How do you cover a greasy patch that is fringed with charges? On the UPF0102 protein NCTC11923_02279 from Actinomyces, the site in question combines leucines on strands and loops with several arginines and, off to one side, aspartates. A binder has to shield the hydrocarbon from water while accommodating both kinds of charge.

The target: MEACSPRNSGDRAHEKDRDKDAVGRRGEDLAAAYLGDIGWHVLERNWRPGQGLRGELDIVALEARDTGPGTLVIVEVKTRSSLRLGPPSAGIDARKLARLRALAGAWTTTREVRHGGLRIDVISILLRSGAPALLRHHRGVGL

The starting design, a 75-residue minibinder: NLERLLAERARLERKQDRLFDEAMLTIDVAEASGDEGDMKEALKIVEVIGAEHDKTYAEAERVRKQIVEEEAKLQ

In silico complex, binder last:
């Protein structure tokens, strides 16, 4: 690992990566806050399995219930910024859904959480300069 | 009553969804054109849509609080 020394032109690449990370973190923070606002319980954020599987679960939440165990919901967060627009991200394809289901399975084997079913949702967020973000909650993706 | 509040929440959430979709479509069309002027105009339109989205979100939040209060009365 290179020590913190003067860099040639790498500072721009690192700043772009930091900016993308900050946009993603802000979007995930807003999504988690929204889920709390609608009465869900956020159980996990940015969870990665130990070994065997690659990838991460953005948010694992328990949807509020009237009776019985709630629904365990894997929430994928897709964030765009009006300051750094690029091509729209594609929806979740079959390979991504399969990965999310595999990660959800791994998560449940390491936790003792009662639930009455599993669902995958997407929260789409548009960050705006100087204004609150826009948010859309897509329930039941891939059903 | 609770039924009315649940219907109102659903209505507000659908409106919020429509506003988000309209904003994203406005941006997507401008981005596809590749014209910076079109993008500047699109962002102004999104600002207007966003103001309505903000109001709708706040109203939905108020309705959600009323639902919690009504559910507590039924305990």
């Amino acid at each position: 690992m290179e020590a913190c020394s003067p860099r040639n032109s790498g500072d721009r690449a690192h700043e772009k990566d930091r900016d993308k990370d900050a946009v993603g973190r802000r979007g995930e923070d807003l999504a988690a806050a929204y889920l709390g606002d609608i009465g869900w319980h956020v159980l996990e954020r940015n969870w990665r399995p130990g070994q065997g599987l690659r990838g991460e679960l953005d948010i694992v939440a328990l949807e509020a219930r009237d009776t019985g165990p709630g629904t365990l919901v894997i929430v994928e967060v897709k964030t765009r910024s009006s300051l750094r627009l690029g091509p729209p991200s594609a929806g979740i394809d079959a390979r991504k859904l399969a990965r999310l289901r595999a990660l959800a399975g791994a998560w449940t084997t390491t936790r003792e959480v009662r639930h009455g079913g599993l669902r995958i949702d997407v929260i789409s967020i548009l960050l705006r300069s100087g204004a609150p973000a826009l948010l859309r909650h897509h329930r039941g993706v891939g059903l | 009553n609770l039924e009315r509040l649940l219907a109102e929440r659903a209505r507000l959430e659908r409106k919020q969804d429509r506003l988000f979709d309209e904003a994203m479509l406005t941006i997507d069309v401008a981005e596809a054109s590749g014209d910076e002027g079109d993008m500047k105009e699109a962002l102004k339109i999104v600002e207007v849509i966003g103001a309505e989205h903000d109001k709708t979100y706040a109203e939905a939040e108020r309705v959600r609080k009323q639902i919690v209060e009504e559910e507590a009365k039924l305990q």

The binder meets the site with two helices. Each mutant is made from the best design so far, the incumbent, and compared with it. All structures and binding outcomes here come from prediction rather than experiment.

Q: Does Asp21→Lys in the binder's first helix improve, impair or maintain binding?

A: It likely impairs it severely. Asp21 forms a salt bridge with Arg136 on a target strand, and with lysine there, no reliable complex emerges. Placing a positive charge against that arginine is the probable cause.

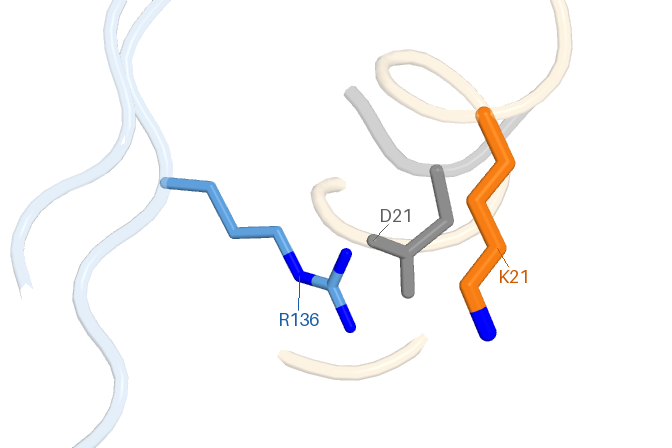
Asp21→Lys beside target Arg136, with the old side chain in gray, the new in orange and target residues in blue. In every panel, a dashed line is a polar contact in that particular model; the description keeps to bonds found in a majority of the models.

Q: Could you tell me whether Tyr57→Ser, in the second helix, makes this a weaker binder?

A: Yes, far weaker by prediction. Tyr57 rests against Tyr34 and hydrogen-bonds to Asp37, both on a target helix. Serine is presumably too short to do either job, and the mutant cannot be placed on the target with confidence.

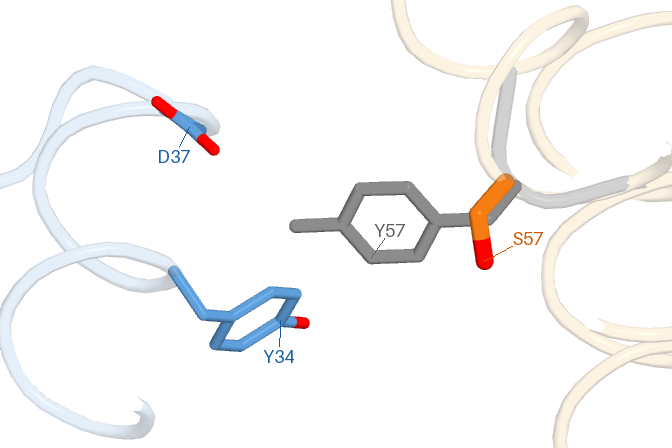
Tyr57→Ser laid onto the incumbent's pose, near target Tyr34 and Asp37.

Q: Is binding preserved in the Phe20→Val/Gly50→Trp mutant?

A: No, predicted binding falls sharply. Phe20, on the first helix, lies across target strand residues Ser124, Ile125, Leu134, Leu135 and Arg136, while Gly50, on the second, only grazes Arg128 and Leu134. The mutant has no convincing binding mode. Valine may leave a hollow, or tryptophan may crowd the interface, but the two effects cannot be separated.

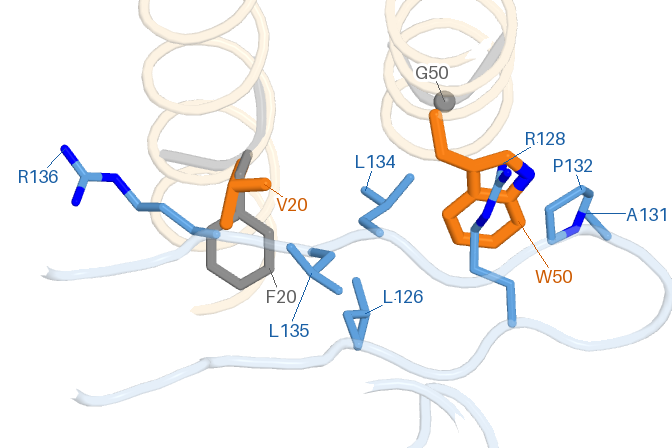
Phe20→Val/Gly50→Trp laid onto the incumbent's pose, with target residues including Leu126, Arg128, Leu134 and Arg136.

Q: What would you expect from Tyr57→Leu: better binding, worse, or the same?

A: Likely worse, and the bound position is uncertain. Leucine is hydrophobic, but it offers no aromatic ring to target Tyr34 and no hydroxyl to Asp37. Greasiness alone seems insufficient here.

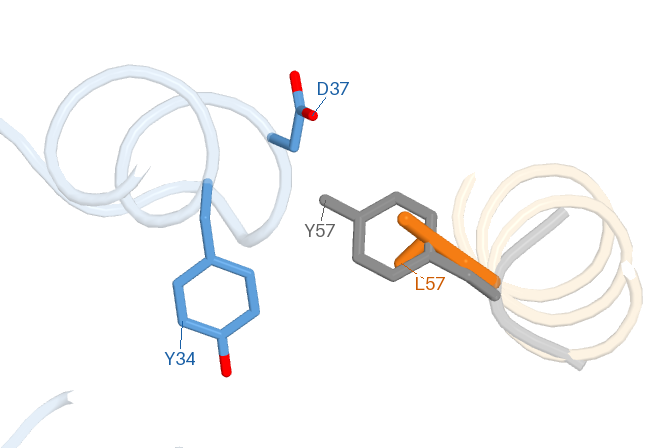
Tyr57→Leu laid onto the incumbent's pose, beside target Tyr34 and Asp37.

Q: Does Glu71→Lys weaken the binder?

A: No, it is predicted to be stronger. Near the end of the second helix, Glu71 sits close to another negative charge, Asp66 on a target loop. Lysine forms a salt bridge there, plausibly turning repulsion into attraction. This mutant becomes the incumbent.

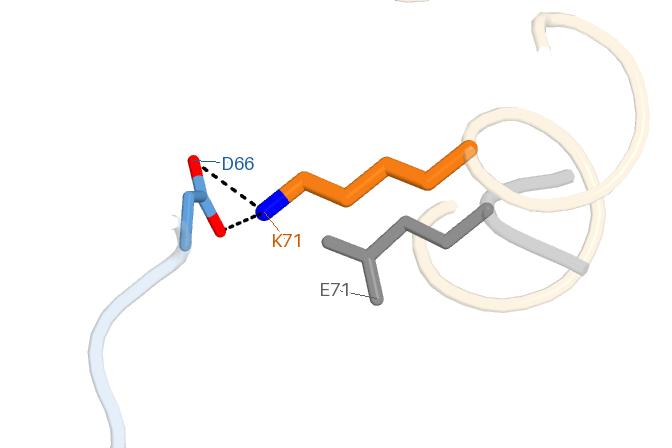
Glu71→Lys next to target Asp66.

Q: Does binding hold up with Glu31→Asp?

A: Yes, it is essentially preserved in the model. From the first helix, Glu31 forms a salt bridge with target Arg80, touches Leu85 and Gly86, and hydrogen-bonds to the Gly86 backbone. The shorter aspartate hardly reaches them, which suggests these contacts add little overall. The incumbent keeps Glu31.

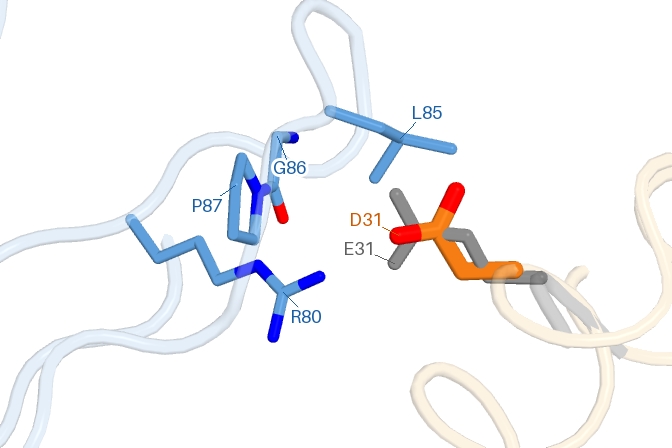
Glu31→Asp with target Arg80, Leu85, Gly86 and Pro87.

Q: Will Ile27→Leu help, hurt or leave binding unchanged?

A: It likely helps. Both isomers reach from the first helix to target Leu85 and Leu126, while in the mutant, binder Glu31 loses its salt bridge and backbone hydrogen bond. Leucine's shape may suit this nonpolar patch better, though the contacts alone do not explain the gain. Leu27 is carried forward.

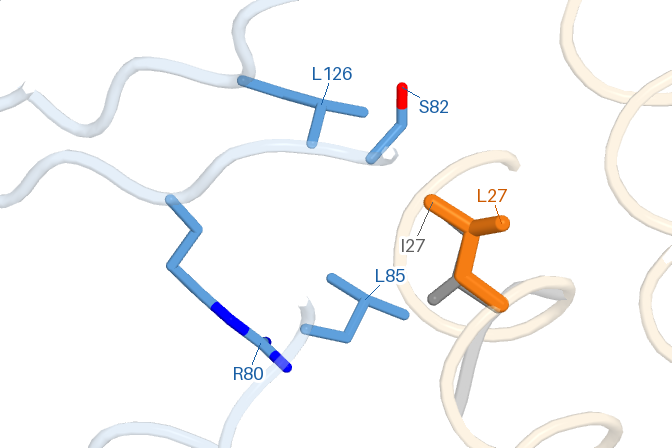
Ile27→Leu among target Arg80, Ser82, Leu85 and Leu126.

Q: Might Asp17→Glu make for a weaker binder?

A: Yes, it is computed to be weaker. Either acid lies against target Arg136 from the first helix, and elsewhere binder Asp28 loses contact with target Pro88. Why the extra methylene hurts is unclear. Asp17 stays.

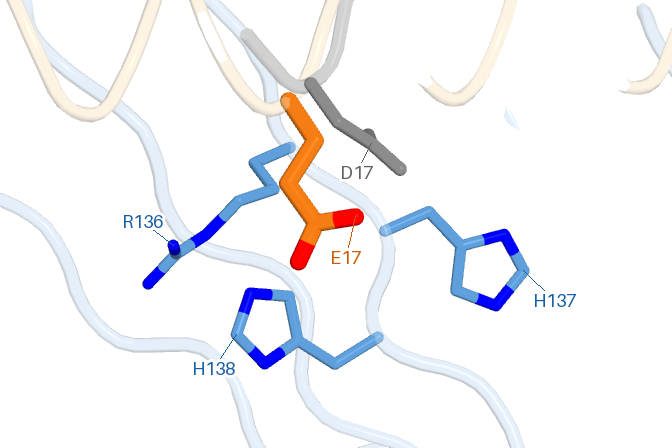
Asp17→Glu near target Arg136, His137 and His138.

Q: Is binding retained in the Arg64→Phe mutant?

A: No, it is predicted to be greatly reduced. Both side chains touch Ile38 on the target helix from the binder's second helix. Farther away, binder Arg9 approaches the like-charged target Arg139, and binder Glu47 gains a salt bridge with target Arg128. These changes hint at a shifted fit but do not clearly account for so large a loss.

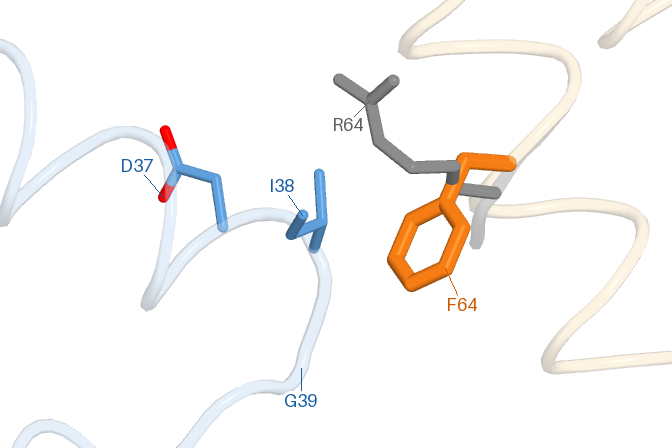
Arg64→Phe beside target Asp37, Ile38 and Gly39.

Q: Is Ala23→Ile/His53→Val likely to improve, impair or maintain binding?

A: It likely impairs it badly, leaving no dependable pose. Ala23, on the first helix, just brushes target Leu126 and Leu134. His53, on the second, leans on Leu134 and hydrogen-bonds to the Leu135 backbone. Isoleucine may be too bulky, and valine's side chain cannot make that bond. Either or both could be responsible.

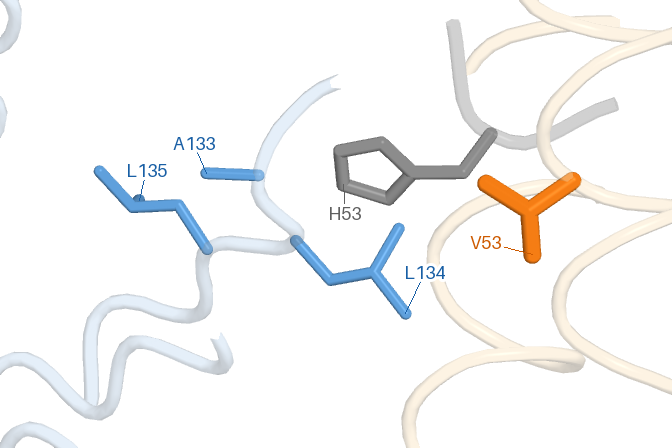
His53→Val with target Ala133, Leu134 and Leu135.

Q: Would you say Glu47→Asp/Glu61→Lys weakens binding?

A: In fact, predicted binding is stronger. Both sit on the second helix. Glu47 scarcely meets target Arg128, whereas Asp47 forms a salt bridge with it. Lys61 replaces an acid near target Asp37 with another salt bridge. Better charge pairing probably explains the gain, although neither substitution is tested alone. Both join the incumbent.

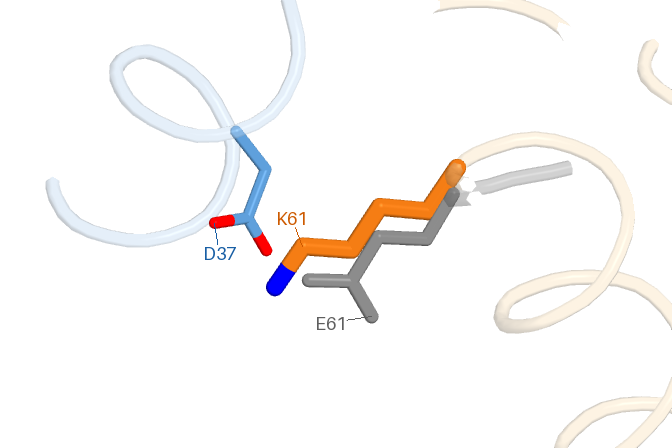
Glu61→Lys next to target Asp37.

Q: Is binding preserved with His53→Tyr?

A: Yes, it is modelled as about the same. Tyrosine keeps the contact with target Leu134 and the hydrogen bond to the Leu135 backbone, and also packs against Leu135. Binder Glu31 regains its bridge to Arg80, but binder Phe20, Asp47 and Tyr57 lose interactions with Leu126, Arg128 and Tyr34, respectively. Gains and losses may cancel, and His53 stays.

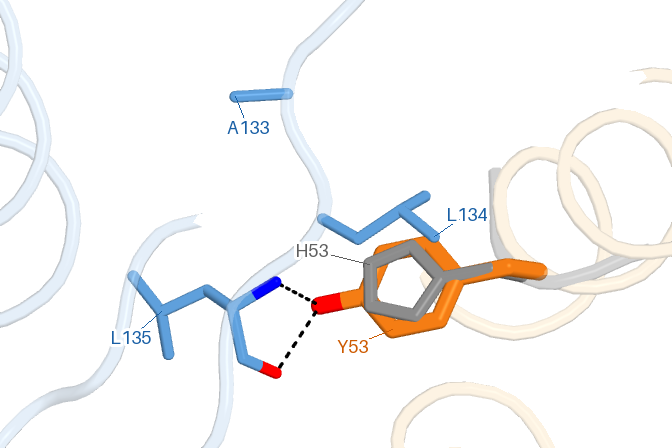
His53→Tyr alongside target Ala133, Leu134 and Leu135.

Q: What is your estimate for Asp54→Ser: improved, impaired or maintained?

A: Likely improved. Asp54, on the second helix, forms a salt bridge with target Arg128 and touches Pro132. Serine gives up the bridge and only skims the proline, while binder His53 gains packing against target Leu135. Perhaps the smaller side chain lets the helix settle against the strand. Ser54 enters the incumbent.

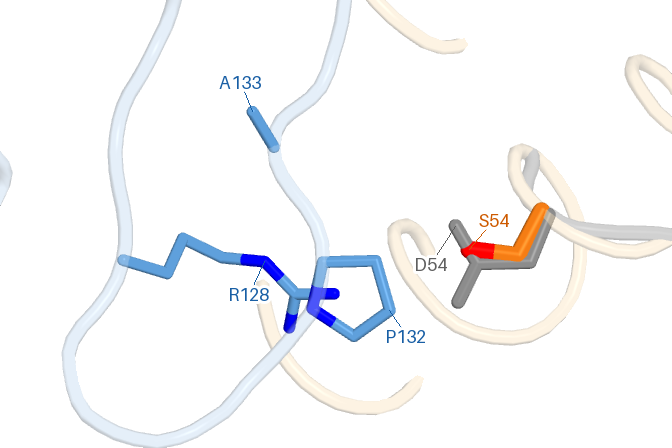
Asp54→Ser near target Arg128, Pro132 and Ala133.

Q: Is the Phe20→Leu/Val46→Tyr mutant a weaker binder?

A: Yes, it is expected to be much weaker, and no trustworthy complex is found. Leucine may cover the target's strands less fully than the Phe20 ring does. Val46, on the second helix, makes only glancing contact with target Leu126 and Arg128, and tyrosine might not fit there. Neither substitution can be singled out.

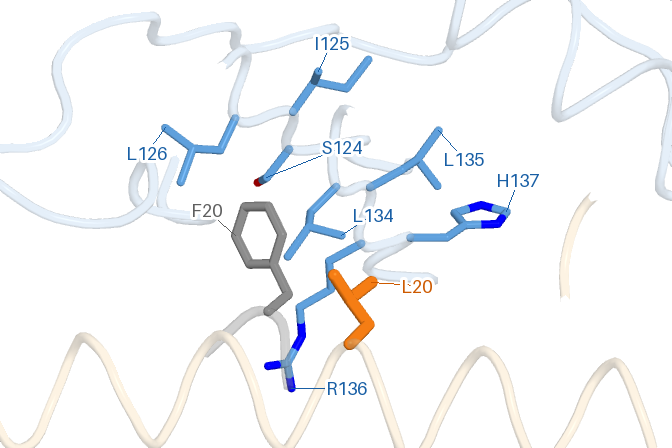
Phe20→Leu with target residues including Ser124, Leu126, Leu134 and Arg136.

Q: Does binding survive Ala23→Arg?

A: No, predicted binding drops steeply, with no well-defined pose. The alanine methyl sits at the edge of contact with target Leu126 and Leu134. Arginine would put a long, charged group among those leucines, probably a poor match in both size and polarity.

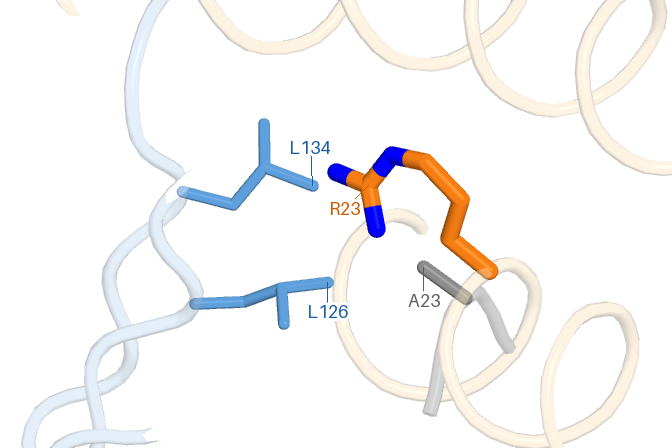
Ala23→Arg beside target Leu126 and Leu134.

Q: Does Asp17→Asn/Asp21→Thr improve, impair or maintain binding?

A: It likely maintains it. In the incumbent, both aspartates form salt bridges with target Arg136. Asn17 still touches that arginine and adds a hydrogen bond to the target's His137 backbone, while Thr21 is almost out of reach. Binder Glu13 also gains a salt bridge with target Arg139. The new interactions may offset the lost bridges, and the incumbent stands.

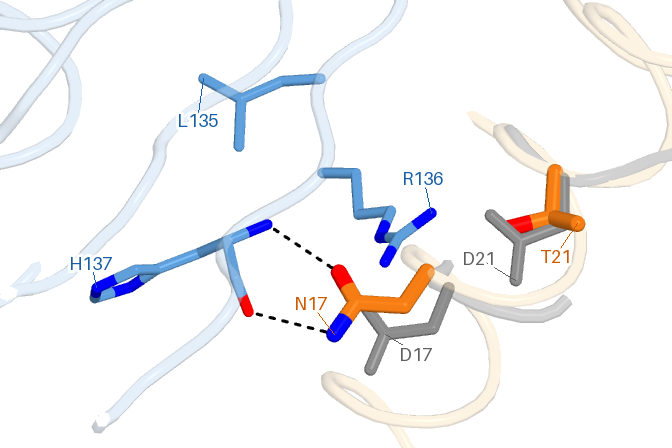
Asp17→Asn/Asp21→Thr with target Leu135, Arg136 and His137.

The best design overall carries Ile27→Leu/Glu47→Asp/Asp54→Ser/Glu61→Lys/Glu71→Lys. It is predicted to bind far better than the start, with a confidently modelled interface.

Its sequence: NLERLLAERARLERKQDRLFDEAMLTLDVAEASGDEGDMKEALKIVDVIGAEHSKTYAEAKRVRKQIVEEKAKLQ

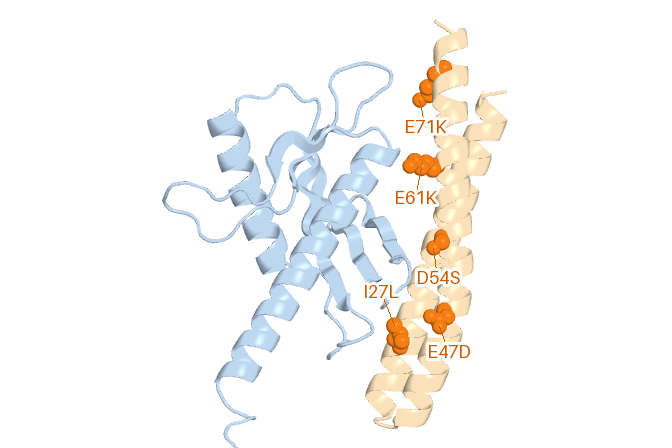
The final complex, with the target in pale blue, the binder in pale orange and side chains that differ from the start as orange spheres.

So what does this target want? The predictions favor a hydrophobic center on the binder's first helix, with Phe20 across the strands, Met24 against target Leu126, and Leu27 against Leu85 and Leu126. On the second helix, they favor tyrosine at 57, a ring that can hydrogen-bond to the target backbone at 53 (histidine or tyrosine), and serine over aspartate at 54.

Around that center, they favor complementary charges: Lys71 facing target Asp66 and, taken as a pair, Asp47 and Lys61 facing Arg128 and Asp37. Target Arg136 accepts either aspartates at binder positions 17 and 21 or the neutral asparagine and threonine pair, so not every salt bridge appears essential.

The predictions argue against lysine at 21, arginine at 23, glutamate at 17, phenylalanine at 64, and serine or leucine at 57. They also disfavor shrinking Phe20 or His53 while adding bulk at the small positions that face the target.